# Fitting a nanobody to an archaeal PIN domain

A tryptophan in a surface loop is the landmark of this site on an archaeal PIN domain-containing protein. Beside it lie a phenylalanine and a second, largely hydrophobic loop. All structures and outcomes here are computed predictions, not experimental observations.

Target: MRAVLDTNVFISGIFWKGQASKVISHWKEGKFTLVVSLEIVSEIITVLKDFKIQLPGDMIKEWSDLIVRNSLVVETSEKLNVVRDDQKDNMFIEAAVAGNADYIVSQDNNLLKLKEYRRIKIVSPEDFIGLFE

Starting nanobody: QVQLVESGGGLVQAGGSLRLSCAASGSDEEIAFMGWYRQAPGKQRELVAAINLFGSTYYGDFVKGRFTISRGNAKNTVYLQMNSLSVEDTAVYYCAAISLDFSSDFEDYWGQGTQVTVSS

A model of the two together, with the target as the first chain:
């Protein structure tokens, strides 16, 4: 099973106990393959660096290394305009297409409203965790 | 609203030890990132130690194995054990935490700080 996580799901999973952190735990346990593009990795790192508290550089490096070493890293060449008003949301769909992902896990209503794109299911963290019961 | 309360600062002779405590209140959830920062007069605030959701610890380069961050038994409590203190460790020590606000923006919380003074 292959899934793309939107950036907010990933970051919330780092900082809060909840459904997003359960998604991150399942990934670290090898229960699904995380699909990322370089653009998604870059956005995660940018968010981590933008805190007013300077996060430990070691912490940011550990997460960056963990993502790259334990994910299917894809190159995206097809530009999509599925979400008209936010090109950043389209990068998750582009990565999911390039990586033949089964799921996109998101809390963003603009992505969730699509429900499905090219057999890729768009689900909440709670619904995604329910697949592993 | 998250509130951070530091304790344990004070005056100590060089070579001595102190234990700082920080407790967070006003949150029903476990705070995943907590840390200690310090600021000496005329210097920028710098990382001393931090601990993440998964228990990994991080230290500023100047620590050189002398300090240890740990979580307490009480929810959202961290300690900083400081050993082999030198005059260069004299600073105000701040507890810090990161929380997610209602608009999905991350917000920093800081304590008022506790003075550590090391005399030779």
């Amino acid at each position: 099973m292959r899934a793309v996580l939107d950036t907010n799901v990933f970051i919330s999973g780092i900082f809060w106990k909840g459904q997003a952190s359960k998604v991150i735990s399942h990934w670290k346990e090898g229960k699904f393959t995380l699909v990322v593009s370089l653009e998604i990795v870059s956005e995660i790192i940018t968010v981590l660096k933008d805190f007013k508290i300077q996060l430990p550089g070691d912490m940011i490096k550990e997460w960056s290394d963990l993502i790259v070493r334990n994910s299917l890293v894809v190159e995206t060449s097809e530009k999509l305009n599925v979400v008209r008003d936010d090109q950043k949301d389209n990068m998750f769909i582009e990565a999911a297409v390039a990586g033949n992902a089964d799921y996109i896990v998101s809390q963003d209503n603009n992505l969730l409203k699509l429900k499905e794109y090219r057999r890729i299911k768009i689900v909440s963290p709670e619904d995604f965790i329910g697949l592993f019961e | 609203q998250v509130q951070l309360v530091e304790s344990g600062g004070g005056l100590v002779q060089a070579g001595g030890s102190l234990r700082l405590s920080c407790a967070a209140s006003g949150s029903d959830e476990e705070i995943a990132f907590m840390g200690w920062y310090r600021q000496a007069p005329g210097k920028q605030r710098e990382l001393v130690a931090a601990i993440n959701l998964f228990g990994s610890t991080y230290y500023g380069d100047f620590v050189k194995g002398r300090f240890t961050i740990s979580r307490g038994n009480a929810k959202n409590t961290v300690y900083l054990q400081m050993n082999s203190l030198s005059v260069e460790d004299t600073a105000v020590y701040y507890c810090a935490a990161i929380s997610l606000d209602f608009s999905s923006d991350f917000e920093d919380y800081w304590g008022q700080g506790t003075q550590v003074t090391v005399s030779s």

Numbering is sequential along each chain rather than by an antibody scheme. At the start, the binder's E29, L100 and F106 meet the landmark, target W16, while its Y37, A96, I98, D108 and W110 gather around target I53 in the second loop. This nanobody is the first running best.

## Around the target's tryptophan loop

Problem: How does the design fare with L53→S in the binder's CDR2?

Solution: The modelled interface is about as good as before, and the running best stays. Leucine rests against target K17, whereas the smaller serine only grazes I14 through K17. Leucine's packing therefore seems to contribute little.

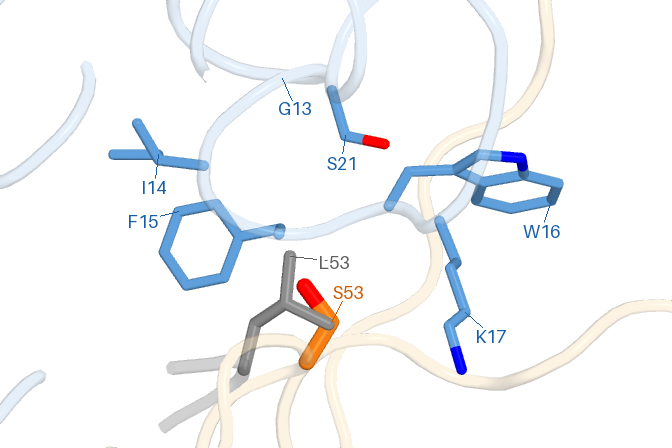
L53→S beside target I14 through K17, with the old side chain gray, the new one orange and target residues blue. Here and below, any dashes link polar atoms that lie close in one sampled model; the text follows the consensus of the predictions, so the two can differ.

Problem: What happens with E30→R in CDR1 together with L53→I?

Solution: The calculation disfavors the pair, and neither is kept. Binder E30 forms a salt bridge with target K17, which L53 also touches. Arginine reverses the charge and isoleucine branches close to the backbone, but the model cannot place this design reliably, so neither change can be singled out.

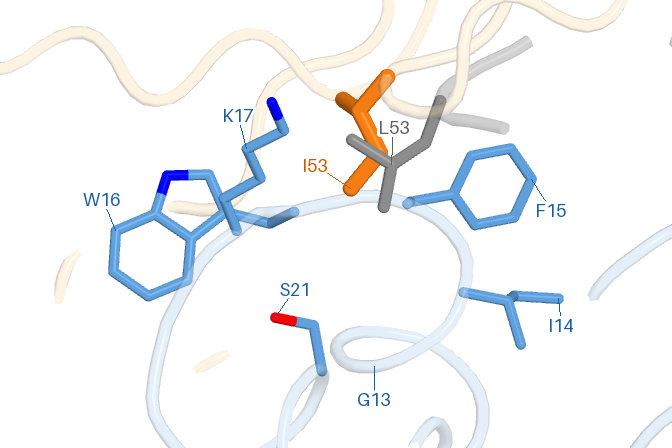
L53→I near target F15, W16 and K17.

Problem: Does S56→N, further along CDR2, make a difference?

Solution: Hardly any, by the model, so serine remains. It brushes target E62, while asparagine finds no lasting partner. Binder L53 picks up packing against target I14, with no evident benefit.

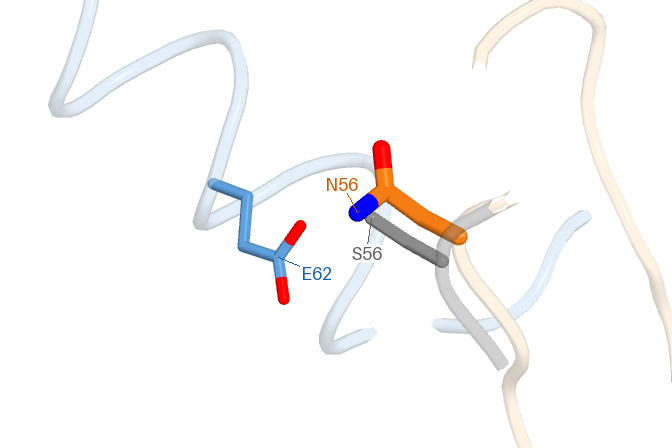
S56→N beside target E62.

Problem: What follows from combining L53→E with L100→M in CDR3?

Solution: The modelled interface improves, making this the running best. Binder E53 still lies against target K17 and adds a hydrogen bond to its backbone, which leucine's side chain cannot make. M100 covers target W16 as leucine does.

Nearby, binder E30 trades its salt bridge for packing on target W16, and binder F54 moves from target W63 to K17. Binder Y37 gains a hydrogen bond to the target's I53 backbone, while binder F33 leaves target M59. The new bond from E53 plausibly helps, although the two changes share the result.

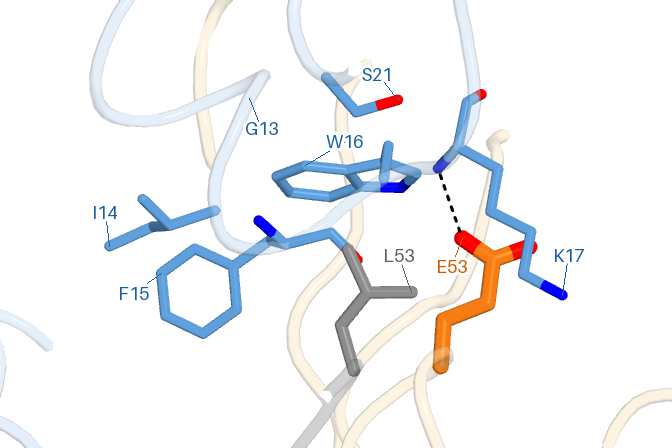
L53→E alongside target F15, W16 and K17.

Problem: Suppose the reversal E53→L comes with D101→S in CDR3. What is the result?

Solution: This design is less likely to bind, by the model, and is set aside. Leucine touches target K17 without the backbone hydrogen bond, and binder F54 loses K17. Binder E30 regains its salt bridge and A32 bonds to the target's F15 backbone, apparently without compensating. Neither residue at binder position 101 holds a target contact, so suspicion falls on position 53, though an indirect effect of D101→S is possible.

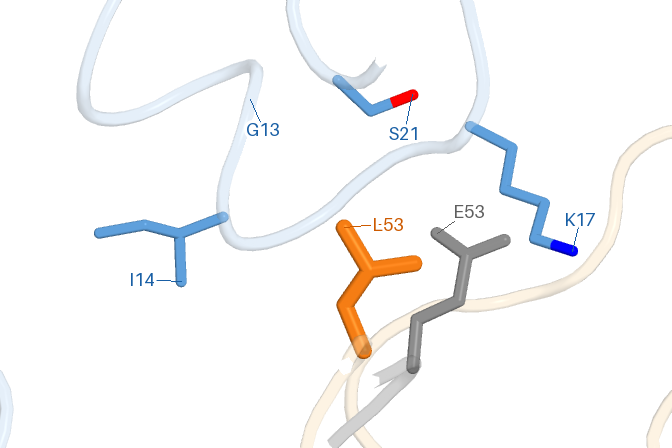
E53→L near target G13, I14, K17 and S21, with the old binder laid onto the new pose.

## The hydrophobic patch and the target's second loop

Problem: How do A32→G and F33→W, neighbors in CDR1, perform together?

Solution: The calculation favors them, and both enter the running best. Alanine packs against target F15 and W16, which glycine only skims. Tryptophan keeps phenylalanine's contacts with target F15, L55 and P56, and reaches M59 instead of I53.

There are losses too: binder E30 and L47 stop packing on target W16 and P56 respectively, and binder Y37 loses its bond to target I53. A broader ring may suit the hydrophobic patch, or glycine may let CDR1 settle differently; this design cannot separate the two.

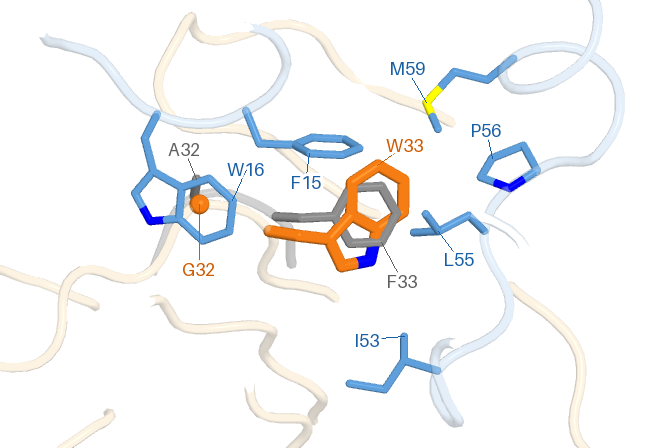
A32→G and F33→W among target F15, W16, L55, P56 and M59.

Problem: What does D108→I do in CDR3?

Solution: The modelled interface deteriorates sharply, so aspartate stays. Binder D108 lies along target F51, K52 and I53 and hydrogen-bonds to the K52 backbone. With isoleucine, no dependable arrangement of the complex emerges. Even among hydrophobic side chains, exposed backbone probably needs a polar partner.

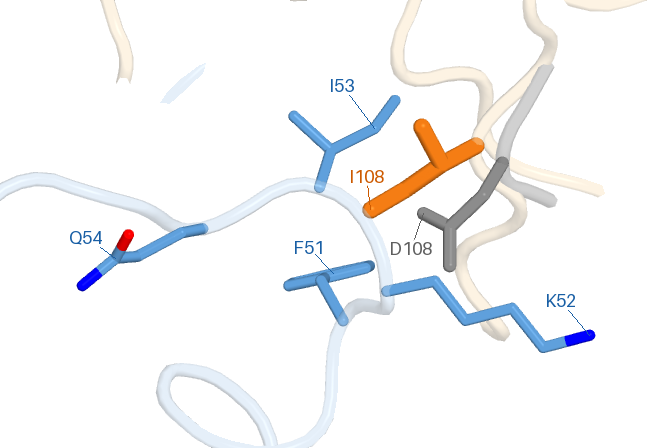
D108→I beside target F51 through Q54, with the variant laid onto the earlier design's pose.

Problem: And what of D105→S with Y109→W, also in CDR3?

Solution: The pair is strongly disfavored by the calculation and is dropped. Binder D105 only brushes target N8, as Y109 does target I53, and the new design has no trustworthy placement. Such faint contacts do not explain so large a loss.

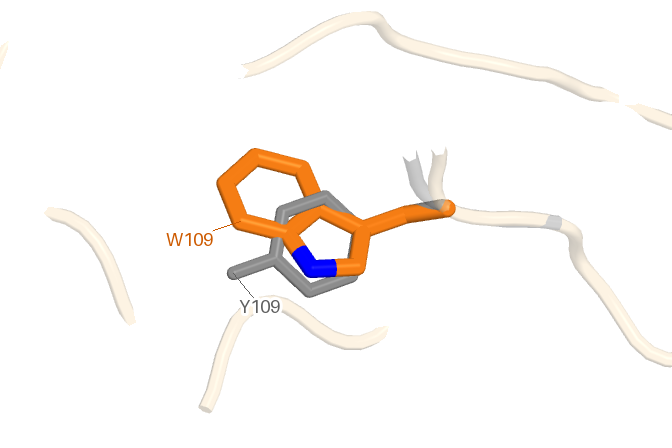
Y109→W laid onto the earlier design's pose, with no target residue close enough to be drawn.

## CDR1 and CDR2 around target F15

Problem: How does the design respond to F54→V in CDR2?

Solution: It becomes more likely to bind, by the model, and takes over as the running best. Phenylalanine spreads across target F15, W16, K17 and S21, whereas valine touches only K17. Binder N52, however, now packs against target F15. Removing the bulky ring may let CDR2 seat more comfortably, a reminder that wider contact need not mean better fit.

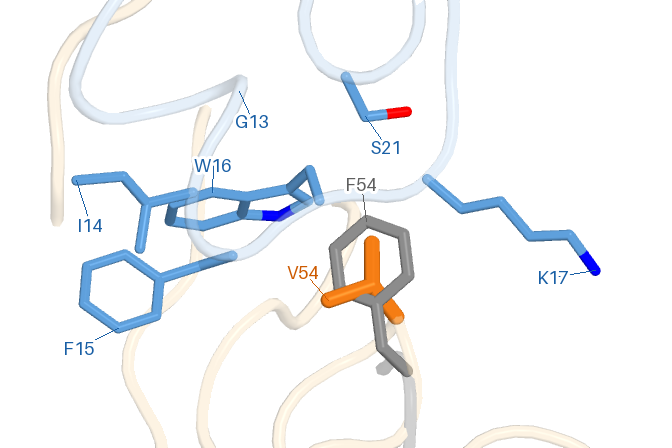
F54→V near target F15, W16, K17 and S21.

Problem: What is the effect of N52→T in the same binder loop?

Solution: The modelled interface improves, and threonine is carried forward. Both side chains lie against target F15, but the surroundings shift: binder V54 gains target F15 and W16, while binder W33 loses F15. Threonine's compact, branched shape and methyl group may fit the aromatic ring better and help position V54.

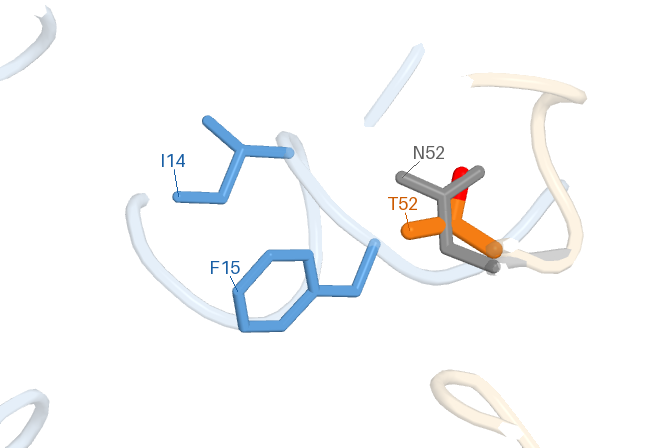
N52→T beside target I14 and F15.

Problem: Where does G32→R in CDR1 leave the design?

Solution: It is far less likely to bind, by the model, and glycine is retained. G32 sits at the very edge of contact with target F15 and W16, and with arginine the complex cannot be positioned with confidence. A long, charged side chain probably has trouble fitting beside these rings.

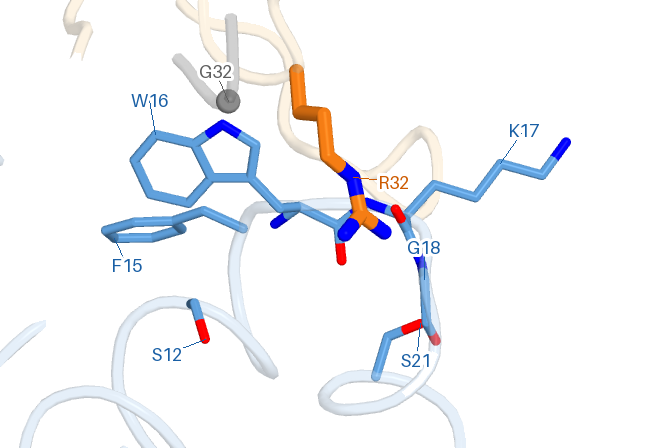
G32→R near target F15, W16 and K17, with the variant laid onto the earlier design's pose.

Problem: What comes of changing each CDR at once, with W33→Y, E53→D and D105→K?

Solution: The combination is favored by the calculation and becomes the running best. Tyrosine keeps target L55 and P56 and recovers F15. Aspartate preserves glutamate's contacts on a shorter side chain: packing with target W16 and K17, a hydrogen bond to the K17 backbone, and a main-chain bond with F15.

Neither residue at binder position 105 has a steady partner, and binder I98 loses target I53. The recovered F15 packing is an appealing explanation, but no change is isolated.

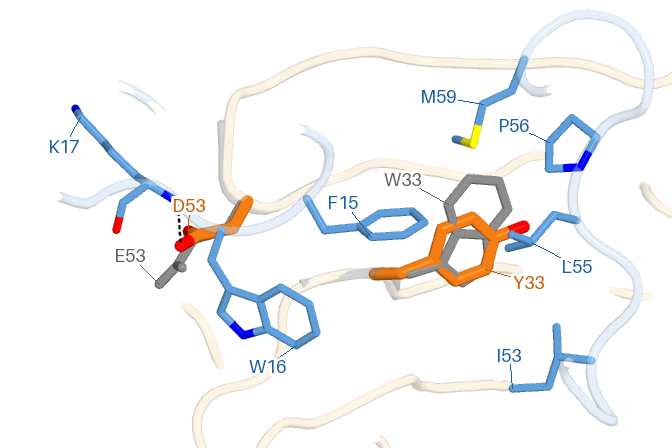
W33→Y and E53→D among target F15, W16, K17, L55 and P56.

Problem: How does Y33→R in CDR1 compare?

Solution: The modelled interface deteriorates greatly, and tyrosine stays. Its ring spans target F15, L55 and P56, whereas the arginine design finds no convincing fit. Phenylalanine, tryptophan and tyrosine are all accommodated here, suggesting that this patch prefers an aromatic face to a charge.

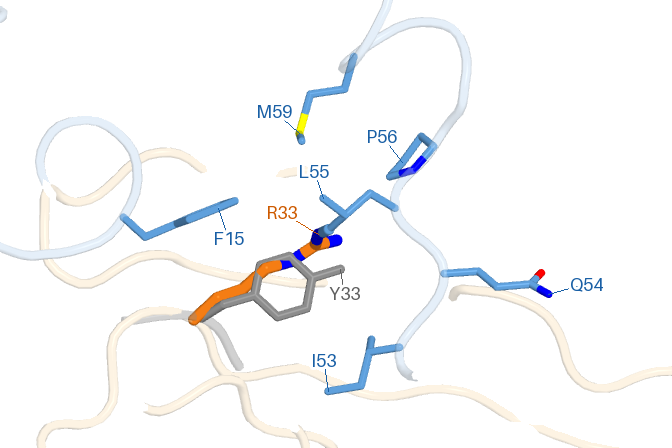
Y33→R facing target F15, L55 and P56, with the variant laid onto the earlier design's pose.

Problem: What if G32→K and Y33→G are made together?

Solution: The calculation heavily disfavors this design, leaving the running best unchanged. No reliable complex is predicted, so the reasons are inferred. Glycine removes the ring covering target F15, L55 and P56, while lysine puts a long, charged side chain near F15 and W16. Either might be enough.

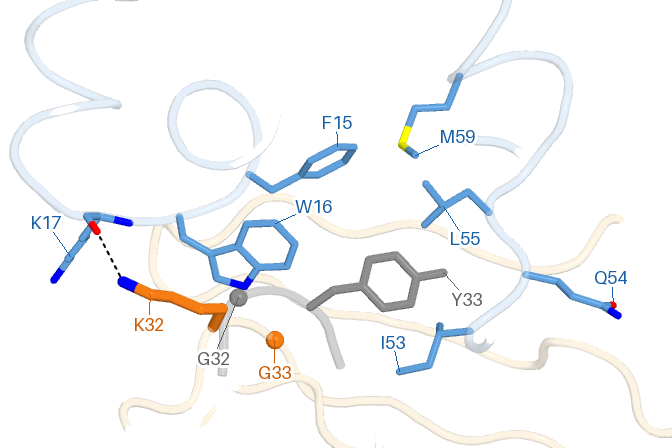
G32→K and Y33→G near target F15, W16 and L55, with the variant laid onto the earlier design's pose.

Problem: What does E30→R in CDR1 do by itself?

Solution: The design is about equally likely to bind, by the model, and glutamate is kept. Either residue uses its backbone to hydrogen-bond with target W16. Arginine adds packing on W16 and a bond to the target's K17 backbone, without a clear gain. Binder E30 no longer has its salt bridge to lose, so this does not settle why the earlier pairing with L53→I is disfavored.

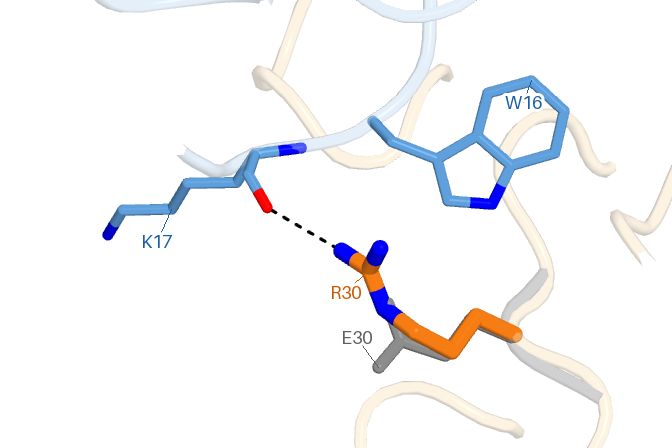
E30→R beside target W16 and K17.

## The whole interface

The best design overall carries A32→G, F33→Y, N52→T, L53→D, F54→V, L100→M and D105→K. Its interface is confidently predicted, and the calculation favors it far above the start.

Final nanobody: QVQLVESGGGLVQAGGSLRLSCAASGSDEEIGYMGWYRQAPGKQRELVAAITDVGSTYYGDFVKGRFTISRGNAKNTVYLQMNSLSVEDTAVYYCAAISMDFSSKFEDYWGQGTQVTVSS

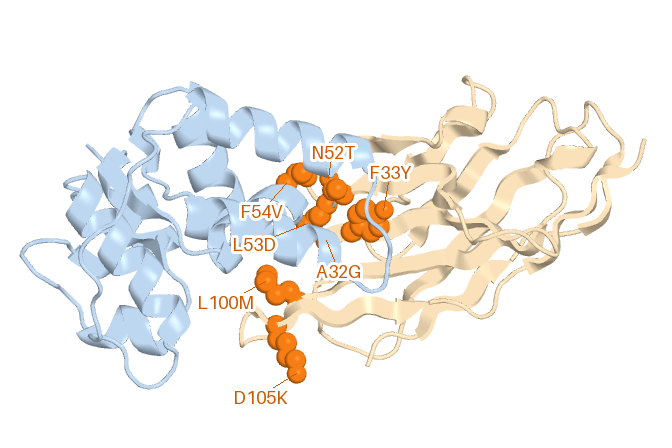
The final complex, with the target pale blue, the binder pale orange and side chains that differ from the start as orange spheres.

Along target F15, W16 and K17, the predictions favor a compact CDR2 that engages the backbone: threonine at binder position 52, an acidic hydrogen-bond acceptor at 53 and valine at 54. Binder M100 and F106 supply hydrophobic cover for target W16. The target's F15, L55 and P56 patch suits an aromatic ring at binder position 33, with binder Y58 alongside on target P56 and M59.

At the second loop, the favored design surrounds target I53 with binder Y37, A96 and W110, sets binder I98 and F106 against target F51, and keeps binder D108 as a polar partner for the backbone.

The predictions argue against a long, positive side chain at binder position 32, losing the ring at 33, isoleucine at 108, and D105→S paired with Y109→W. Overall, they favor well-fitted hydrophobic cover that also meets the hydrogen-bonding needs of both target loops.